# Side-chain edits in a minibinder against a DUF2283 protein

## The starting design

The starting design was a 93-residue minibinder against a DUF2283 domain-containing protein from Planctomicrobium piriforme.

Target sequence: MNFDRASGQMVANDIDGNEYILDWVETIRQDDHPGKLLKASSIVIFRDSMGRVIGVELIEPDVFALCESGRTIYFTSGDNPSAWM

Starting binder sequence: SANRAVVMAPTKQKDKDDPDKLEKFLAIDVAGGLFVGEVISEDDPPVVRLDNGLDELVSALRSVGVEVELLSDTDDESVYRFTANGVTITLRQ

The predicted pose of the binder on its target:
């Protein structure tokens, strides 16, 4: 079963100066496997300003890639989720 | 055409046990629910494994008009397949 633990809003810019305001949540995945100890894992899920889930990969603590386009974006303000990625 | 009630976002995150490896995931947002599975095969169609919530995901997809085909349902494994937004996905739990 999935549930949210942490959440925030990240502001990042790409090299061209475009600004991205991304809402994120840390979603906890529980591994419900019979006969085994439950294993929890987390993944950070991002949403754009329209609320659409988007793929974001952590490159370095302040550097991310948008998975669909491959664009690199750089953290500038807000809540940086890198510690949970 | 596109079904905007289904949003799928592939993503990557470092493996908790091996930080030099990236795990691939698919996030599926449908009918007010968020479902996350691990991409275990990138064949065509890709295979996404859910640790839990497969029945709920199938119900959510059907509730927004997506046809979901049952491929296998055994004591050990359930397998479904669907197509949305031009992408076909095999779901396994």
């Amino acid at each position: 079963m999935n549930f949210d633990r942490a959440s925030g809003q990240m502001v990042a810019n790409d090299i061209d100066g475009n600004e991205y305001i991304l809402d994120w949540v840390e979603t906890i995945r529980q591994d419900d496997h019979p006969g085994k100890l439950l294993k929890a894992s987390s993944i950070v899920i991002f949403r754009d300003s329209m609320g659409r889930v988007i793929g974001v990969e952590l490159i370095e603590p302040d550097v991310f890639a948008l998975c669909e386009s491959g664009r690199t974006i750089y953290f500038t303000s807000g809540d940086n989720p890198s510690a949970w990625m | 055409s596109a079904n905007r009630a289904v949003v799928m976002a592939p993503t990557k995150q470092k493996d908790k046990d091996d930080p030099d490896k990236l795990e691939k995931f698919l996030a599926i947002d449908v009918a007010g629910g968020l479902f996350v599975g691990e991409v275990i095969s990138e064949d065509d169609p890709p295979v996404v494994r859910l640790d839990n919530g497969l029945d709920e995901l199938v119900s959510a997809l059907r509730s927004v008009g997506v046809e979901v085909e049952l491929l296998s349902d055994t004591d050990d494994e359930s397998v479904y397949r669907f197509t949305a937004n031009g992408v076909t996905i095999t779901l396994r739990q």

The binder's first strand ran along target residues Val53 to Glu57, with Thr11 and Gln13 hydrogen-bonded to the target backbone. Its second and third strands covered target Ile43 and Ile45, and binder Asp17, Asp29 and Asp51 formed salt bridges with target Lys39, Arg47 and Arg29, respectively.

All structures and outcomes here were computed, and no binding was measured. Each design was made from, and compared with, the best one so far, called the baseline. Edited positions always belong to the binder.

## The first strand and its neighbours

The first edit, glutamine 13 to isoleucine, replaced a residue that lay against target Ile43 and Met85 and hydrogen-bonded to the backbone of Val44. In the model, it seemed to diminish affinity sharply. No reliable binding mode emerged, perhaps because isoleucine's side chain cannot form that bond.

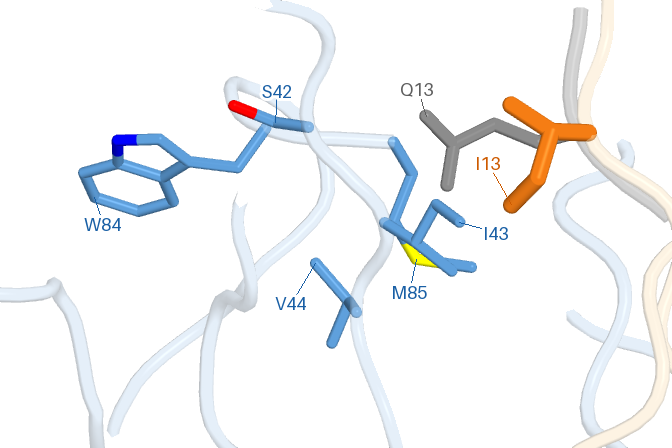
Glutamine 13 to isoleucine near target Ile43, Val44 and Met85, with the old side chain gray, the new one orange and target residues blue. These views use one predicted model apiece and draw its polar contacts as dashes; only those that persist from model to model count as bonds in the text.

Alanine 9 to phenylalanine enlarged a residue resting on target Val53 and Ile54. Swapped into the baseline, it severely impaired predicted binding. The binder could not be placed with confidence, suggesting too little room for a ring.

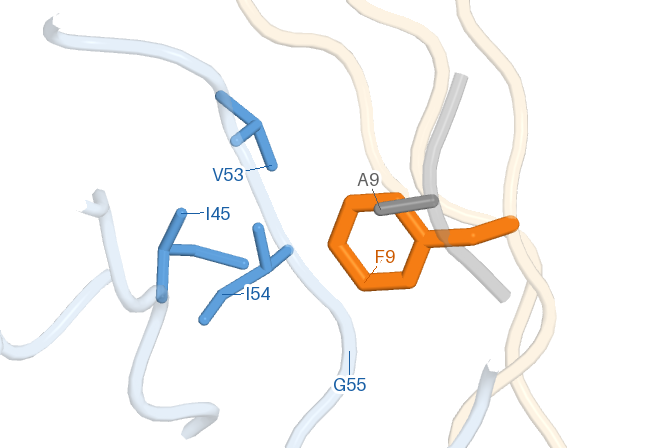
Alanine 9 to phenylalanine near target Val53 and Ile54.

Phenylalanine 25 to lysine altered a second-strand contact with target Arg29 and Ile43. In our computational screen, it was predicted to weaken binding greatly. The complex became uncertain. Lysine probably covered Ile43 poorly while bringing positive charge toward Arg29.

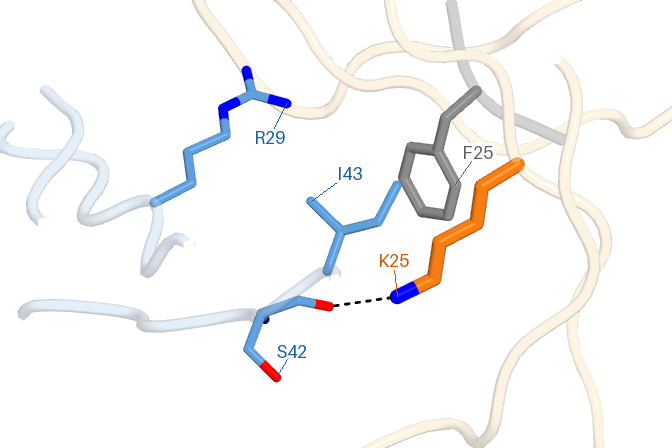
Phenylalanine 25 to lysine near target Arg29 and Ile43.

Lysine 12 to leucine removed a positive side chain lying against target Glu57. This binder was a weaker predicted hit than the baseline. Its placement was unreliable, possibly because leucine cannot complement an acidic neighbour.

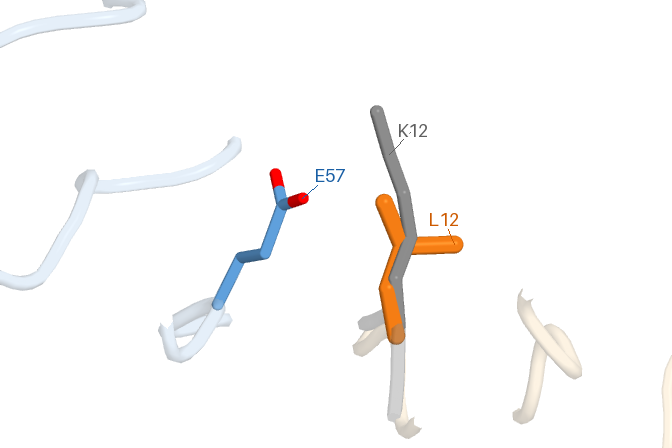
Lysine 12 to leucine beside target Glu57.

The next design combined alanine 9 to isoleucine, over target Val53 and Ile54, with asparagine 52 to tryptophan, in a loop touching target Met1. The pair seemed to diminish modelled affinity steeply. No dependable complex resulted. Crowding at position 9 was plausible, but the tryptophan could also have contributed.

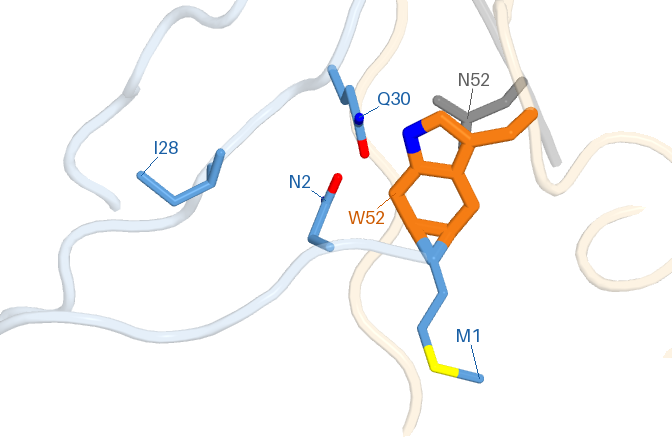
Asparagine 52 to tryptophan near target Met1 and Gln30.

Proline 10 to glycine, which changed a residue grazing target Gly55 and Cys67, accompanied leucine 34 to valine, a third-strand contact with target Ile45. Introduced into the baseline, they badly impaired computed binding. The docking was uncertain. Glycine may have loosened the strand, or the shorter valine may have fallen short of Ile45.

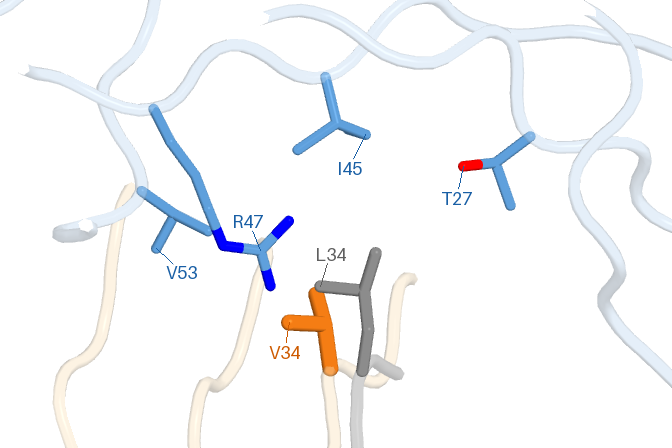
Leucine 34 to valine, overlaid on the earlier design's pose, near target Ile45.

## Around target Ile43, Ile45 and Val53

Alanine 27 to leucine lengthened a second-strand residue that only brushed target Ile45 and Val53. In our screen, it was predicted to strengthen binding, and this design became the baseline. Leu27 packed against both residues, probably filling a hydrophobic gap. The gain came even though binder Phe25 lost its packing with target Arg29, and binder Val36 with target Ile43.

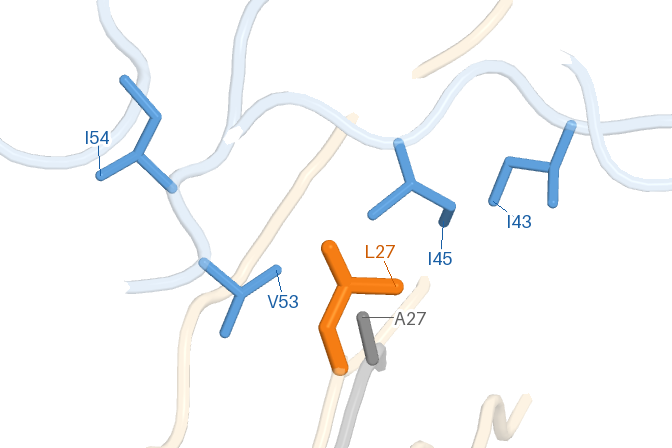
Alanine 27 to leucine near target Ile45 and Val53.

Alanine 9 to methionine, facing target Val53 and Ile54, was paired with proline 10 to glutamine, at the edge of target Gly55 and Cys67. This binder was a far weaker predicted hit than the baseline. It had no well-defined position on the target, and either edit could have been responsible.

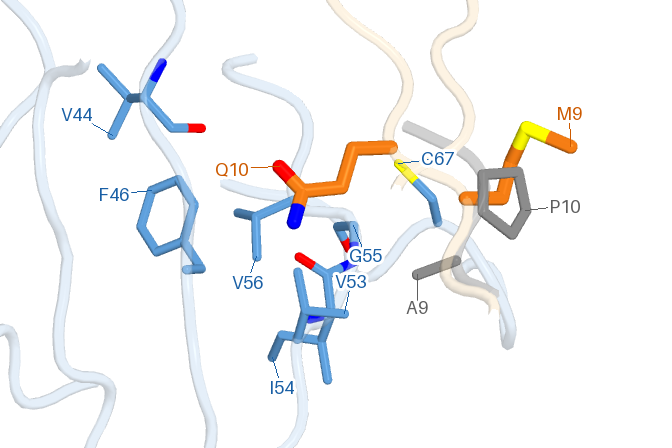
Alanine 9 to methionine and proline 10 to glutamine, overlaid on the earlier design's pose, near target Val53, Ile54, Gly55 and Cys67.

Alanine 9 to methionine was then tested alone at the same Val53 and Ile54 contact. It seemed to reduce modelled affinity drastically. The pose was again unresolved, so methionine alone sufficed for the loss. Apparently even a flexible side chain was too large here.

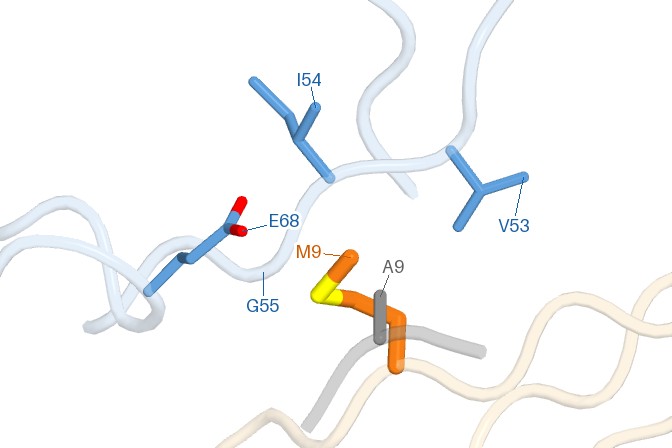
Alanine 9 to methionine near target Val53 and Ile54.

Valine 36 to tryptophan enlarged a third-strand residue now only lightly touching target Arg29 and Ile43. Swapped into the baseline, it strongly impaired predicted binding. No trustworthy arrangement was found, suggesting that this loose contact did not leave room for an indole ring.

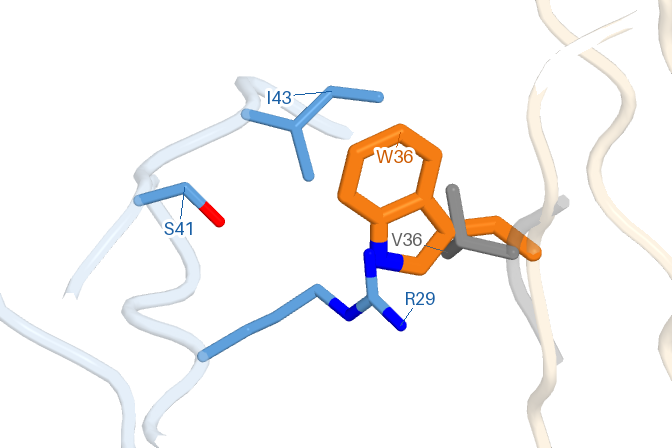
Valine 36 to tryptophan, overlaid on the earlier design's pose, near target Arg29 and Ile43.

Glutamine 13 to isoleucine, at target Ile43 and Val44, returned alongside aspartate 29 to tyrosine, which replaced the salt-bridge partner of target Arg47. The screen predicted much weaker binding. The complex was poorly defined. Since Ile13 had already been damaging alone, the value of the salt bridge remained unknown.

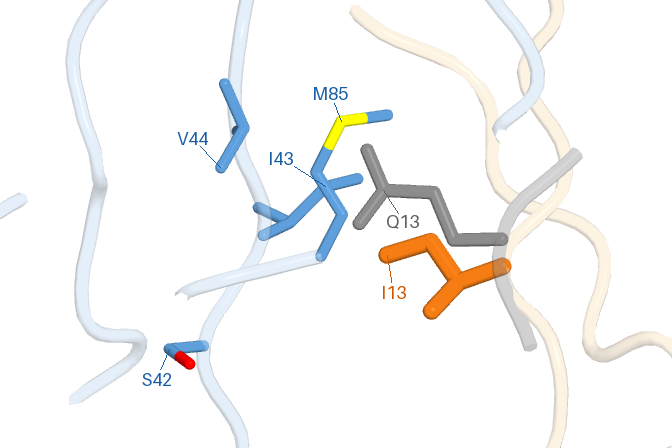
Glutamine 13 to isoleucine near target Ile43 and Val44.

Alanine 9 to tryptophan, over target Val53 and Ile54, was combined with phenylalanine 25 to leucine, over target Ile43. The resulting binder was a much weaker computed hit than the baseline. It could not be docked reliably. Bulk at position 9 was a likely cause, which left Leu25 unjudged.

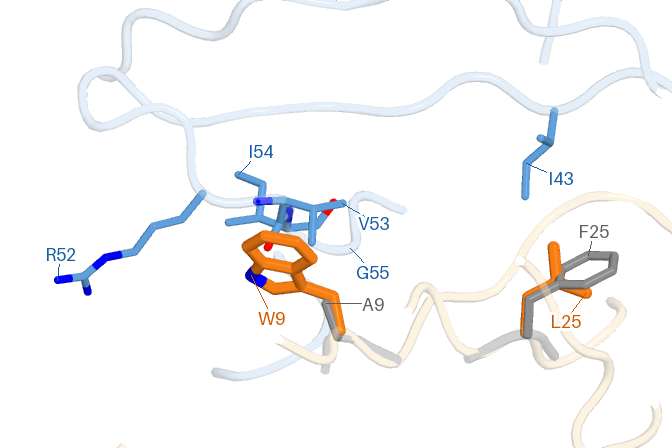
Alanine 9 to tryptophan and phenylalanine 25 to leucine, overlaid on the earlier design's pose, near target Ile43, Val53 and Ile54.

Phenylalanine 25 to tyrosine and leucine 27 to histidine changed the residues covering target Ile43 and target Ile45 and Val53, respectively. Together they seemed to lower predicted affinity greatly. The binding mode became uncertain. Both added polar atoms over a hydrophobic surface, where burying them may have been costly.

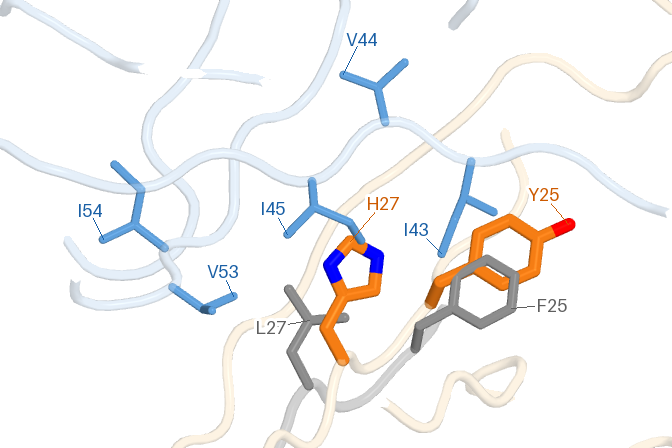
Phenylalanine 25 to tyrosine and leucine 27 to histidine near target Ile43, Ile45 and Val53.

Lysine 16 to tyrosine replaced a loop residue hydrogen-bonded to target Ser42, while leucine 27 to tryptophan enlarged the contact with target Ile45 and Val53. Placed in the baseline, the pair severely impaired modelled binding. No credible pose remained. Tryptophan may have overfilled the space, though losing the lysine's bond could also have mattered.

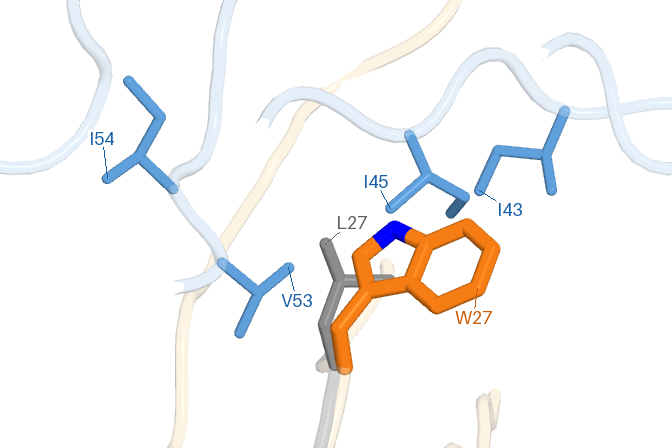
Leucine 27 to tryptophan, overlaid on the earlier design's pose, near target Ile45 and Val53.

## Along the first strand and the interface rim

Valine 7 to asparagine, at a contact with target Val53, came with glycine 33 to valine, which had no persistent target partner. In our screen, the pair was predicted to strengthen binding, and both edits entered the baseline. Asn7 lay against target Arg52 and hydrogen-bonded to the Val53 backbone, and binder Val36 regained packing with target Arg29. Val33 stayed off the target. The new bond may have helped, as may a stiffer third strand, but the edits were not separated.

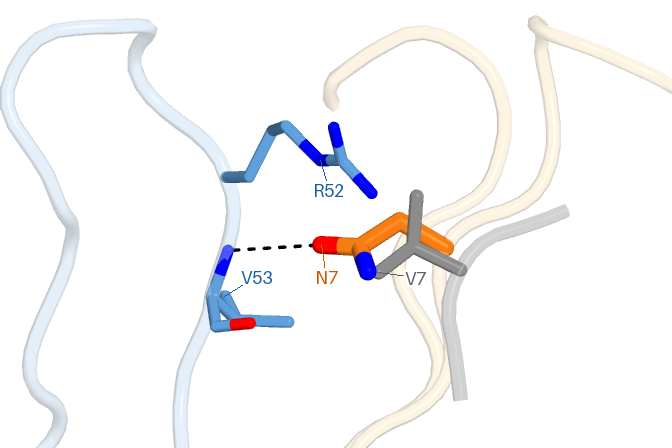
Valine 7 to asparagine beside target Arg52 and Val53.

Threonine 11 to phenylalanine replaced a residue that touched target Gly55 and hydrogen-bonded to the Val56 backbone. It was paired with asparagine 52 to aspartate, at a position skimming target Met1, Gln30 and Asp32. This binder was a far weaker predicted hit than the baseline. Phe11 kept the Gly55 contact but lost the bond, and Asp52 had no steady partner. The binder shifted: its Pro10 met target Glu68, its Gln13 and Phe25 left target Ile43, and Gln13 lost its bond to target Val44. The ring may have displaced the strand, although Asp52's charge could also have been unfavorable.

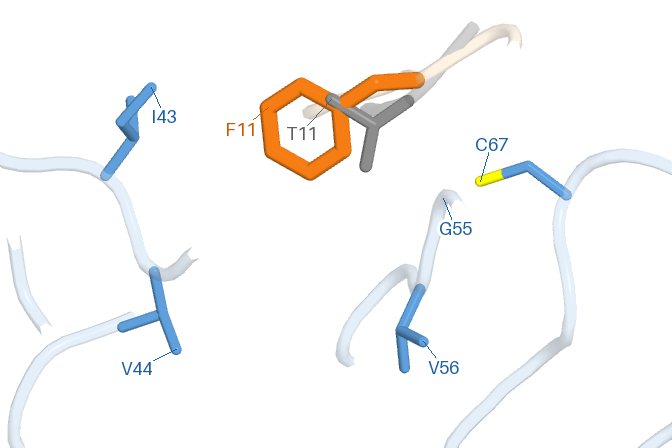
Threonine 11 to phenylalanine near target Val44, Gly55 and Val56.

Lysine 12 to glutamate, beside target Glu57, was combined with phenylalanine 25 to arginine, over target Ile43. The edits seemed to diminish computed affinity. Glu12 sat near the like-charged Glu57, and Arg25 only grazed target Ser42 and Ile43. Binder Gln13 traded target Ile43 for Met85, and the backbone of binder Val36 gained a hydrogen bond to target Arg29. Repulsion and lost hydrophobic cover probably outweighed these additions.

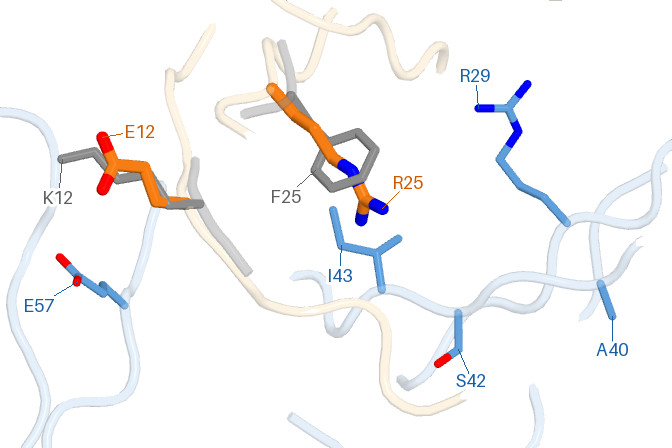
Lysine 12 to glutamate and phenylalanine 25 to arginine near target Glu57, Ser42 and Ile43.

Proline 10 to valine, in slight contact with target Gly55 and Cys67, accompanied glutamate 23 to tryptophan, a second-strand position with no lasting target contact. Swapped into the baseline, they boosted predicted binding, and both were kept. Trp23 packed against target Ala40, while Val10 remained as marginal a contact as proline. Binder Lys12 also reached target Cys67, and binder Gln13 added a bond to the target's Ser42 backbone. Tryptophan may have extended the interface and valine regularized the strand, but neither was tested alone.

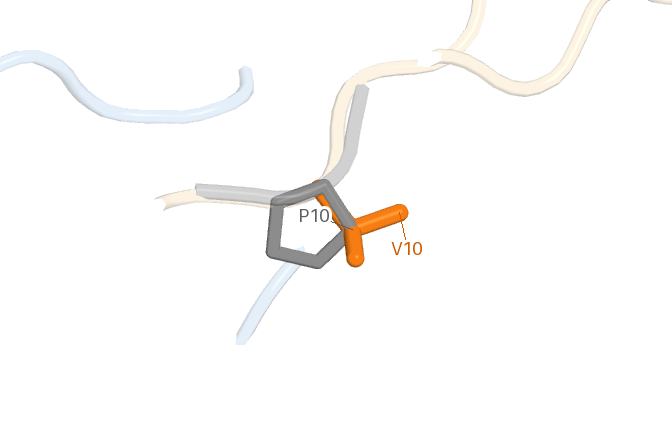
Proline 10 to valine, with no target residue close enough to be drawn.

Threonine 11 to isoleucine, at target Gly55 and Val56, was paired with leucine 26 to valine, which had no steady target contact. The screen predicted a large loss of binding. Ile11 lost the backbone bond and only brushed target Val44, Gly55 and Val56, while Val26 stayed out of contact. Binder Lys12 left target Cys67, although binder Val36 regained target Ile43. As with Phe11, the missing hydroxyl was a likely cause, though Val26 might have affected the fold.

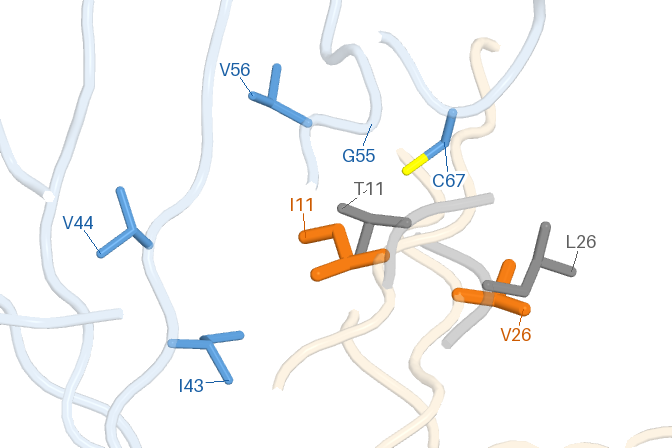
Threonine 11 to isoleucine and leucine 26 to valine, with target Val44, Gly55 and Val56.

## The complete interface

The best design carried valine 7 to asparagine, proline 10 to valine, glutamate 23 to tryptophan, alanine 27 to leucine and glycine 33 to valine. It was predicted to bind far better than the starting design, with a confidently modelled interface.

Final binder sequence: SANRAVNMAVTKQKDKDDPDKLWKFLLIDVAGVLFVGEVISEDDPPVVRLDNGLDELVSALRSVGVEVELLSDTDDESVYRFTANGVTITLRQ

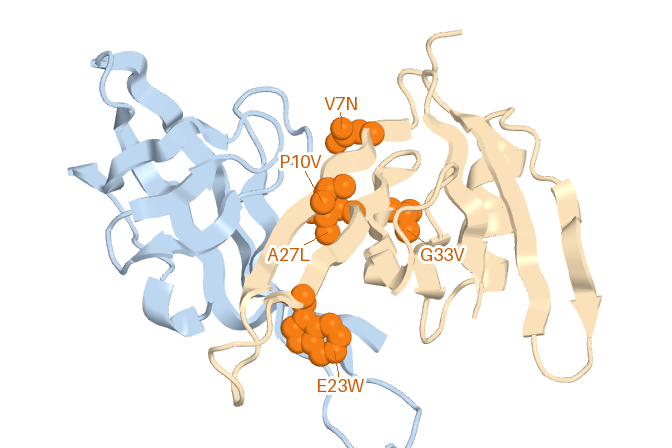
The final complex, with the target pale blue, the binder pale orange and side chains that differ from the start as orange spheres.

The predictions favored a first strand that offered hydrogen bonds to the target backbone: Asn7 to Val53, Thr11 to Val56, and Gln13 to Ser42 and Val44. They also favored a small alanine at binder position 9 and a positive Lys12 beside target Glu57.

Over target Ile43, Ile45 and Val53, they favored fitted hydrophobic side chains: Phe25, Leu34 and Leu27, the only gain traced to a single edit. Binder Trp23 extended this surface to target Ala40, and binder Asp29 kept its salt bridge with target Arg47. Like charges remained between binder Arg49 and target Lys39 and between binder Asp51 and target Asp31, and relieving them was not tested.

The predictions argued against enlarging binder position 9, making 11 or 13 nonpolar, removing the positive charge at 12, or placing charge at 25. Tryptophan at 36 was also disfavored, as were histidine and tryptophan at 27, although those two were seen only in combined edits.